Nanobody substitutions against acetolactate synthase

The target is acetolactate synthase from Marinobacter, an enzyme of branched-chain amino acid synthesis; the sequence may cover just one domain. The nanobody's site spans several strands, adjoining loops and part of a helix.

Target sequence: MTTSTENAKTHTLTCRMAAEAAAIERLCQVTRIRGFRIEQMQVQTDAGELEISMTLSGERSIDMLRSQIEKLHTVLSLQPEAMPSPGTAADMRQTA

Starting nanobody: QWQLVESGGGLVQAGGSLRLSCTASGFAVDEVSMGWYRQTAGNEREWVAFILPSGGRNYADSVEGRFTISRDNAKNTVYLQMNSLKPEDTAVYYCAAIEWVETTPKFKPYWGQGTPVTVSS

In silico complex, binder last:
């Protein structure tokens, strides 16, 4: 496809967090501060913990965001960085 | 094929210490999030401590400052050092490894057999 004409890239990140007060708020805050826009967010409770999936848009490094998310006190696990995004067709949806 | 073997549980007096060990096979302990949960009668398992592949460590508020999670990649083992134990720490402790999968939920836990810890007053 194109190499340099896309103005924003879409990413999907999923993490597992302890269900503590402000866990979701801190995740959203870090995401915004790092320059990403949350386009979709799903929060599910599983065995008393939160599984949170986000669809993000932004031009900054997703790896930098991942590093910041891992530093959050409540993060127990994060989607591996080598994992392709489910719904890679998000580029097609945005370019429609 | 992922297996977790726990050891180190037992009976200890309040104020004492125990060290739990969890040796993994089928995967490397530094490639997935590893941690400890505990379960008391009539309750769901609750997380205690986790170590992420990056080496980041997180603790439940109830154990912070008393418990330390660590790993030894050469032995493929994760440890939980439990100090200043209290009767409320009495539980069955489970080692967990969290696999990322393409289903929902996307985080699939693998559990050890559980090792009982009893802290007497």

All structures and binding effects here are computational estimates that only experiments could confirm. Numbering is sequential along each chain, with no antibody scheme. Substitutions are always in the binder, and target residues are marked as such. Each step modifies the baseline, the best design so far.

1. Problem: What follows from K to R at position 106 and P to T at position 109, both in CDR3? Solution: Predicted affinity is higher, and this variant becomes the baseline. Arginine keeps lysine's contact with target T14 and its backbone hydrogen bond to target E51, while position 109 makes no lasting contact either way. Binder N58 gains a hydrogen bond to the backbone of target E70, but the local contacts do not explain the improvement.

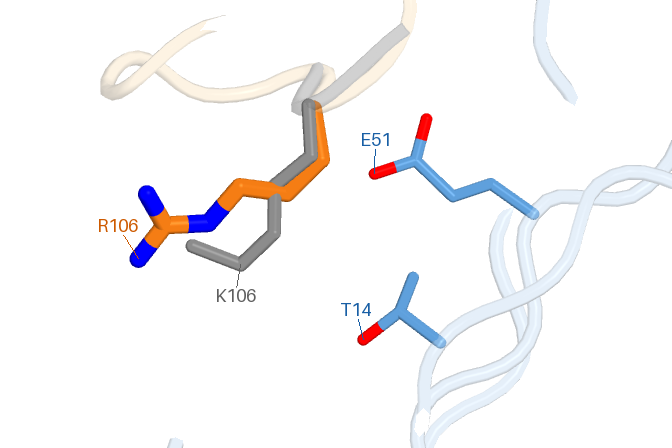
K to R at position 106 beside target T14 and E51, with the old side chain gray, the new orange and the target blue. These views use one predicted model apiece and draw its polar contacts as dashes; the discussion ignores those that don't recur across predictions.

2. Problem: How do F to M at position 50 (CDR2) and W to Y at position 100 (CDR3) fare? Solution: The pair is predicted to be advantageous and is carried forward. Methionine takes over the hydrophobic contact with target L76; tyrosine still lies against target Q79 and P80 but loses T14. Neither substitution can be credited alone.

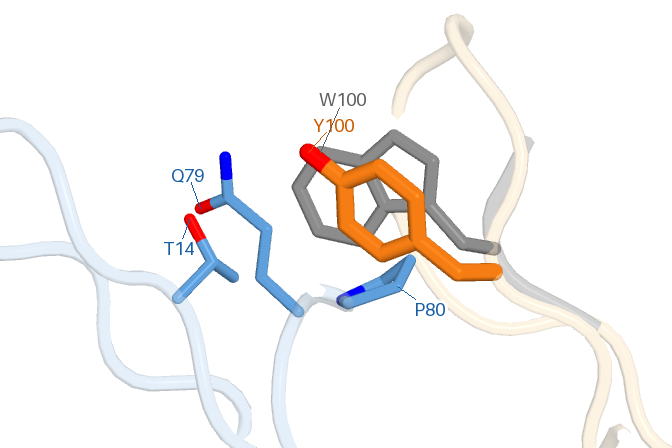
W to Y at position 100, with target T14, Q79 and P80.

3. Problem: What about Y to F at position 100, E to Y at 102 and F to Q at 107, all in CDR3? Solution: Predicted affinity is far lower, so the baseline stands. Binder F107 nestled against target T14, C15, R16, E51, S77 and L78, whereas glutamine only hydrogen-bonds to target S77. The pose shifts, and new contacts at positions 100 and 102 apparently cannot make up for the missing ring.

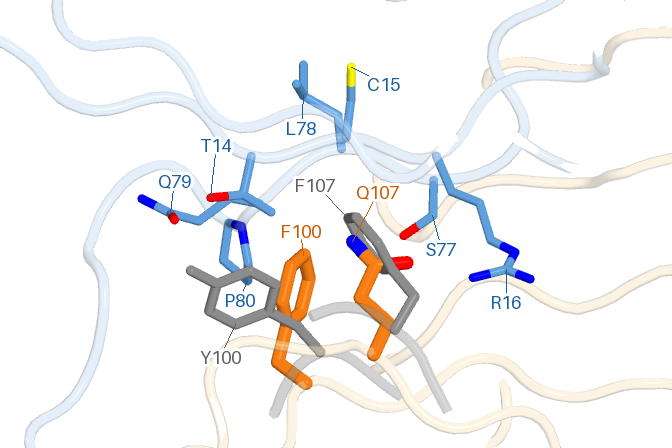
F to Q at position 107 and Y to F at 100 near target T14–R16 and S77–P80, with the old binder overlaid on the new pose.

4. Problem: What happens with L to Y at position 52, N to S at 58 and I to S at 98? Solution: They are predicted to be severely damaging and are dropped. No reliable binding arrangement emerges. In the baseline, binder L52 and I98 touch target E70 and S77 respectively, and binder N58 hydrogen-bonds to the target backbone at E70, L72 and V75. Serine may be too short for those bonds.

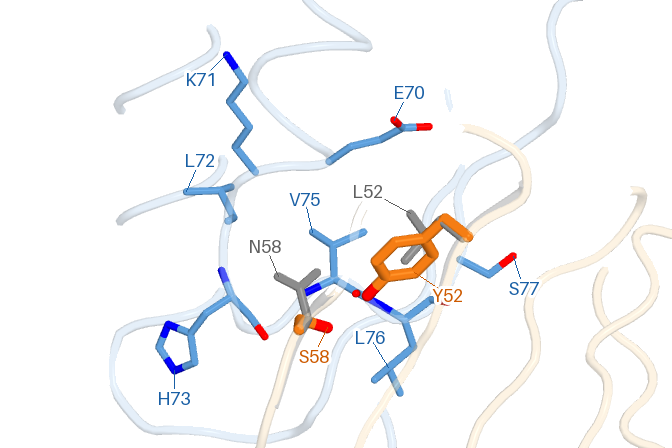
L to Y at position 52 and N to S at 58, overlaid on the baseline pose near target E70, L72 and V75.

5. Problem: How does CDR2 respond to L to Y at position 52 with Y to S at 59? Solution: This variant is expected to be a much weaker binder and is set aside. Binder Y52 reaches beyond target E70 to V75 and L76, and binder S59 bonds through its backbone to target H73. However, the tyrosine gains a hydrogen bond to the backbone of target V75 as binder N58 loses its own, suggesting competition.

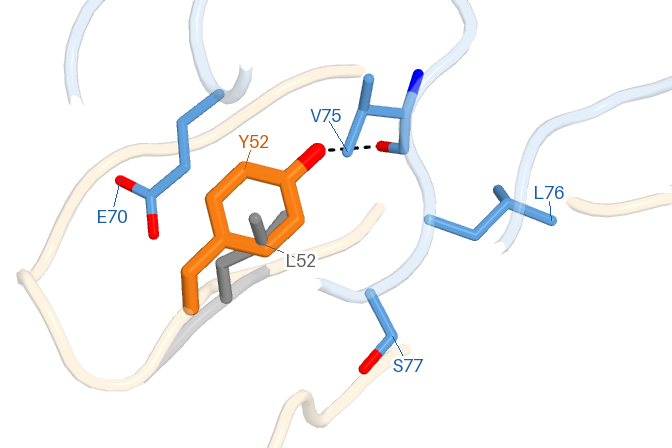
L to Y at position 52, with target E70 and V75–S77.

6. Problem: What comes of S to V at position 33 (CDR1) and P to K at 105 (CDR3)? Solution: They are predicted to destabilize the complex greatly and are not kept. The binder's placement becomes uncertain. Valine lacks the hydroxyl that bonded to target S77 and the backbone of target L76, while lysine replaces a rigid proline resting on target D46. Either could matter.

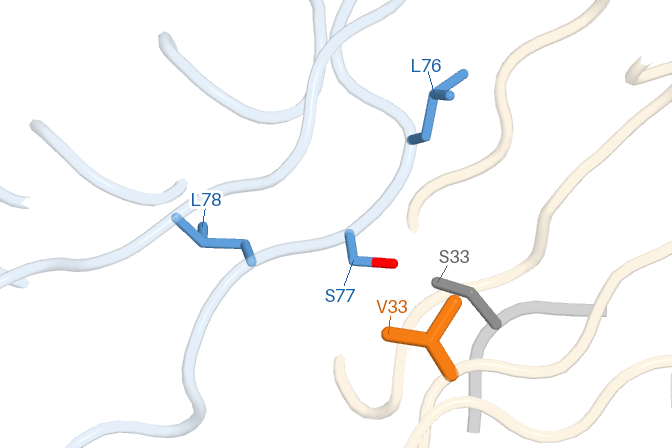
S to V at position 33, with target L76–L78.

7. Problem: What do L to N at position 52, P to N at 105 and F to I at 107 do? Solution: Predicted affinity falls sharply, leaving the baseline unchanged. There is no dependable pose to inspect. Isoleucine is hydrophobic but may not cover the target strands as a flat ring does, and packing against target E70 and D46 is also at risk.

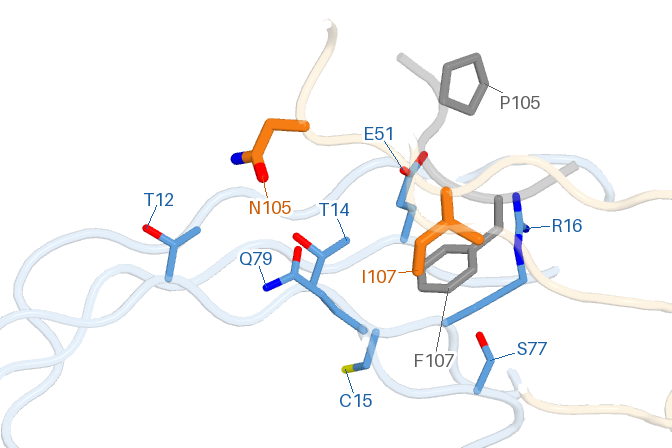
F to I at position 107 and P to N at 105, near target T14–R16, E51 and S77.

8. Problem: How do I to H at position 98, P to Y at 105 and R to Y at 106 compare with the baseline? Solution: They are predicted to weaken binding and are discarded. Histidine adds a hydrogen bond to target S77, but position 105 leaves target D46, and position 106 loses its packing on target T14 and its backbone bond to target E51. These losses may outweigh the gain.

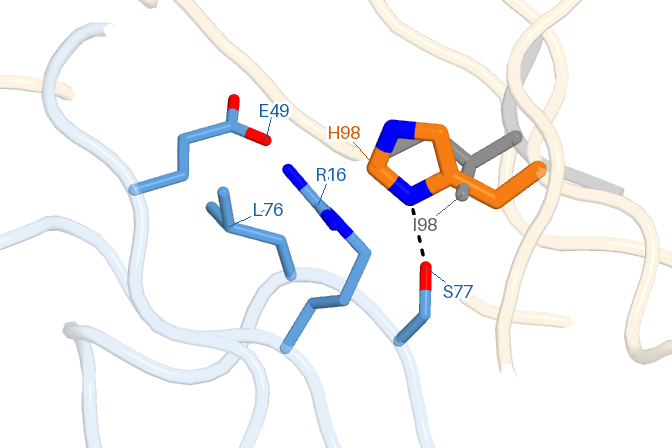
I to H at position 98, with target R16, E49, L76 and S77.

9. Problem: What is the effect of S to L at position 33 and S to K at 54? Solution: A far weaker binder is expected, so both serines stay. The variant cannot be placed with confidence. Binder S33 hydrogen-bonded to target L76 and S77, and binder S54 to target E70. Lysine could in principle pair with that glutamate, but larger side chains may not fit these spots.

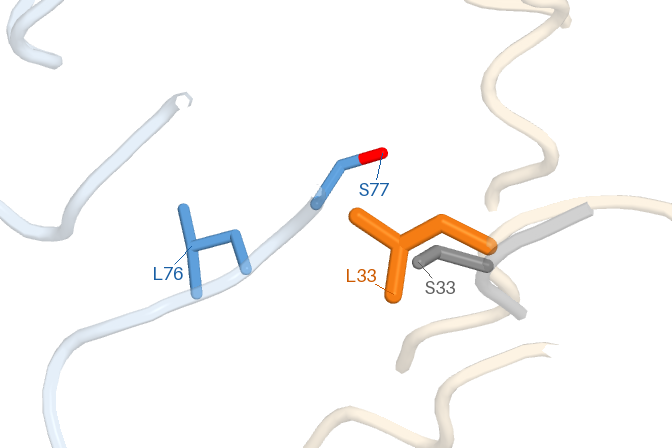
S to L at position 33, overlaid on the baseline pose beside target L76 and S77.

10. Problem: What about Y to I at position 100, T to Q at 104 and P to K at 105? Solution: The set is predicted to be very damaging and is dropped. Isoleucine still touches target Q79 and P80, but glutamine finds no steady partner and lysine gives up target D46. Binder R106 and S33 also lose hydrogen bonds; perhaps removing proline alters how the loop sits.

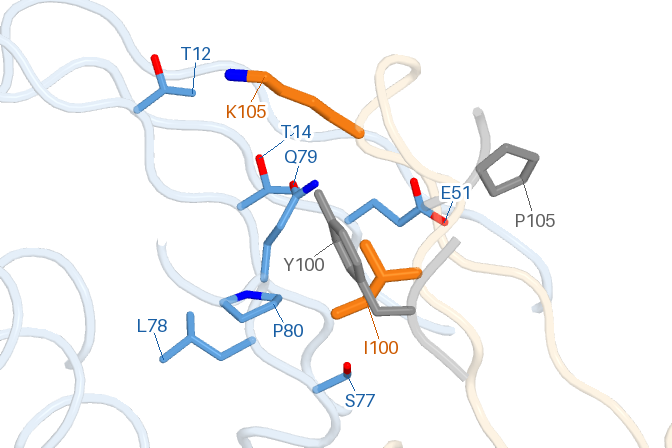
Y to I at position 100 and P to K at 105, near target T12, T14, Q79 and P80.

11. Problem: What follows from S to K at position 54 and F to R at 107? Solution: Predicted affinity is much lower, and the baseline holds. No convincing complex is modelled. Although the original residues contact acidic target E70 and E51, adding positive charge may not repay the loss of serine's hydroxyl and phenylalanine's broad packing.

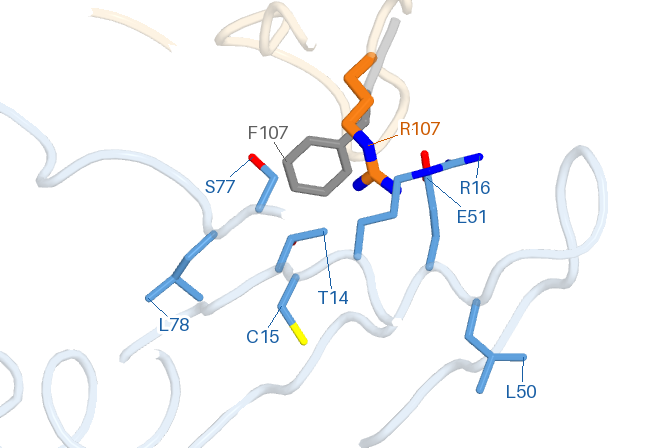
F to R at position 107, overlaid on the baseline pose near target T14–R16, E51 and L78.

12. Problem: How do Y to D at position 100 and R to G at 106 fare? Solution: They are predicted to weaken binding greatly and are not retained. Aspartate still meets target Q79 and P80, and glycine's backbone bonds to target E51 and Q79. Yet binder F107 loses its bond to target E51 and its contact with target L78, suggesting that the ring is less well seated.

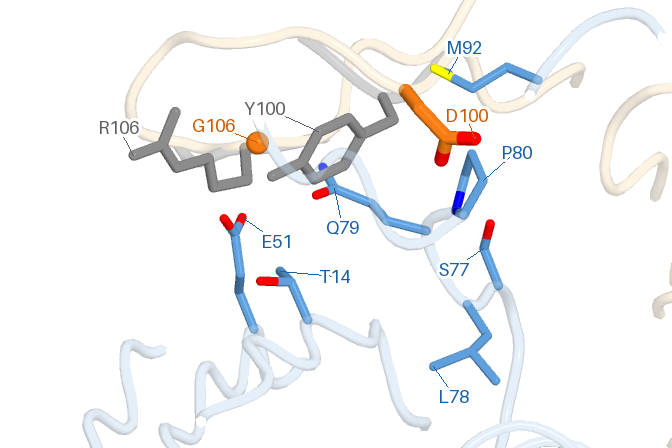
Y to D at position 100 and R to G at 106, near target T14, E51, Q79 and P80.

13. Problem: What happens with L to P at position 52 and R to K at 106? Solution: Strong destabilization of the complex is predicted, so neither is kept. Lysine preserves arginine's contacts with target T14 and E51, whereas proline only grazes target E70, where leucine packed. Proline, which also constrains the backbone, seems the likelier cause.

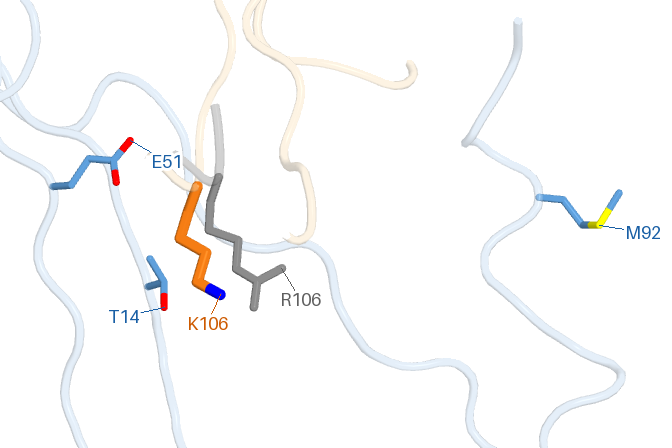
R to K at position 106, with target T14, E51 and M92.

14. Problem: What comes of Y to L at position 100 and F to R at 107? Solution: The result is expected to be a far weaker binder, and the baseline remains. Its position on the target is unresolved. Both aromatic rings are gone, one from target Q79 and P80 and one from the strands, where target R16 could repel the incoming arginine.

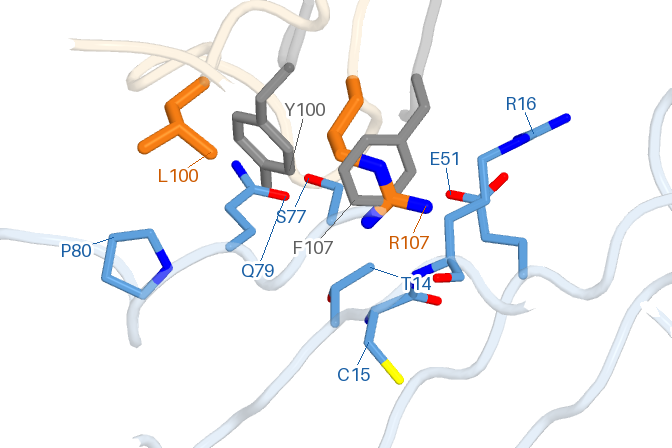
F to R at position 107 and Y to L at 100, near target T14–R16, E51, Q79 and P80.

15. Problem: What do Y to W at position 100 and V to P at 101 do? Solution: Predicted affinity is lower, and the pair is set aside. Tryptophan adds contact with target T14, while position 101 has no steady partner before or after. Binder P105 and R106 lose their packing on target D46 and T14 respectively, although other contacts form. Proline may strain the loop, but the contacts are inconclusive.

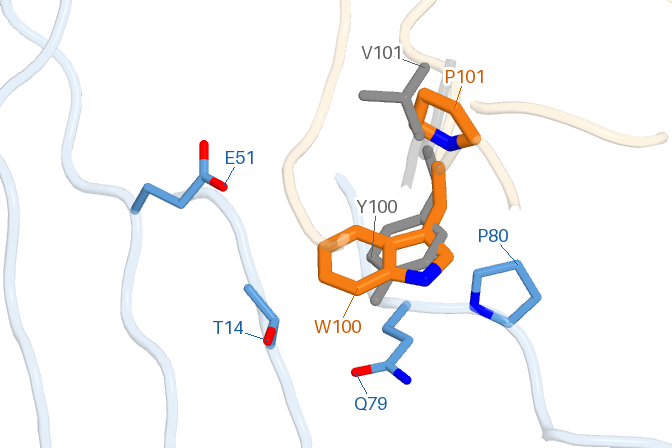
Y to W at position 100 and V to P at 101, with target T14, E51, Q79 and P80.

16. Problem: What about M to V at position 50, R to K at 57 and Y to W at 100? Solution: Together they are predicted to strengthen binding, giving a new baseline. Valine keeps the contact with target L76, position 57 still makes no steady contact, and tryptophan reaches target T14. Binder P105 leaves target D46, and binder R106 trades its T14 packing and E51 backbone bond on the target for a salt bridge to that aspartate. This charge pairing may help, though no substitution is isolated.

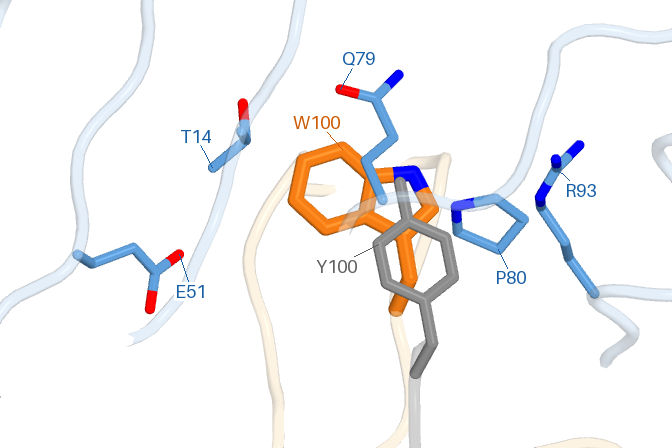
Y to W at position 100, near target T14, E51, Q79 and P80.

17. Problem: How do L to N at position 52, N to Y at 58 and W to S at 100 fare? Solution: They are predicted to be highly damaging and are dropped. No trustworthy pose results. Tyrosine probably cannot reproduce asparagine's bonds to the target backbone at L72 and V75, and the other substitutions remove nonpolar surface that lay against target E70, T14, Q79 and P80.

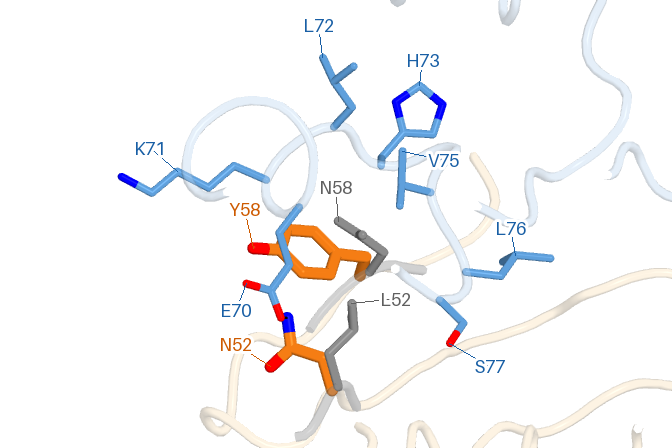
N to Y at position 58 and L to N at 52, with target E70–H73 and V75–S77.

The best design is that of step 16, with far higher predicted affinity than the start. It differs by V50, K57, R106 and T109, position 100 having returned to tryptophan.

Final sequence: QWQLVESGGGLVQAGGSLRLSCTASGFAVDEVSMGWYRQTAGNEREWVAVILPSGGKNYADSVEGRFTISRDNAKNTVYLQMNSLKPEDTAVYYCAAIEWVETTPRFKTYWGQGTPVTVSS

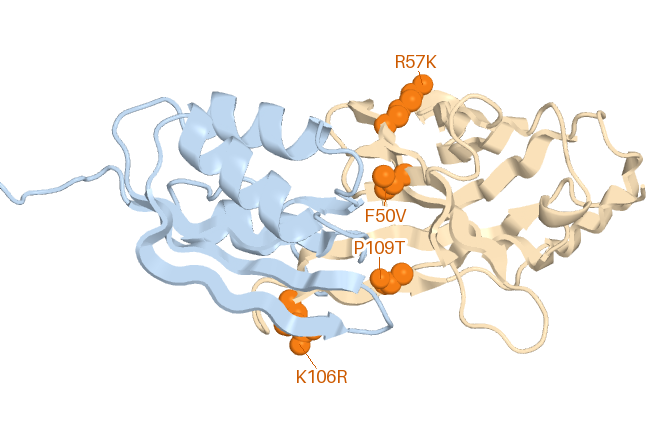
The final complex, with the target pale blue, the binder pale orange and side chains that differ from the start as orange spheres.

The predictions favor a binder that lays F107 across the target strands and places W or Y at position 100 against target Q79 and P80. They favor compact hydrogen-bonding side chains at binder S33, S54 and N58, facing the target stretch from E70 to S77. Hydrophobic binder residues complete the packing: W47 and V50 on target L76, L52 on target E70, and I98 on target S77. In the final model, binder R106 pairs with acidic target D46 and E51.

The predictions disfavor replacing the ring at position 107, enlarging the serines at 33 and 54, exchanging L52, N58 or P105, and introducing proline at 101 or glycine at 106. Because substitutions always come in groups here, each of these preferences is an inference.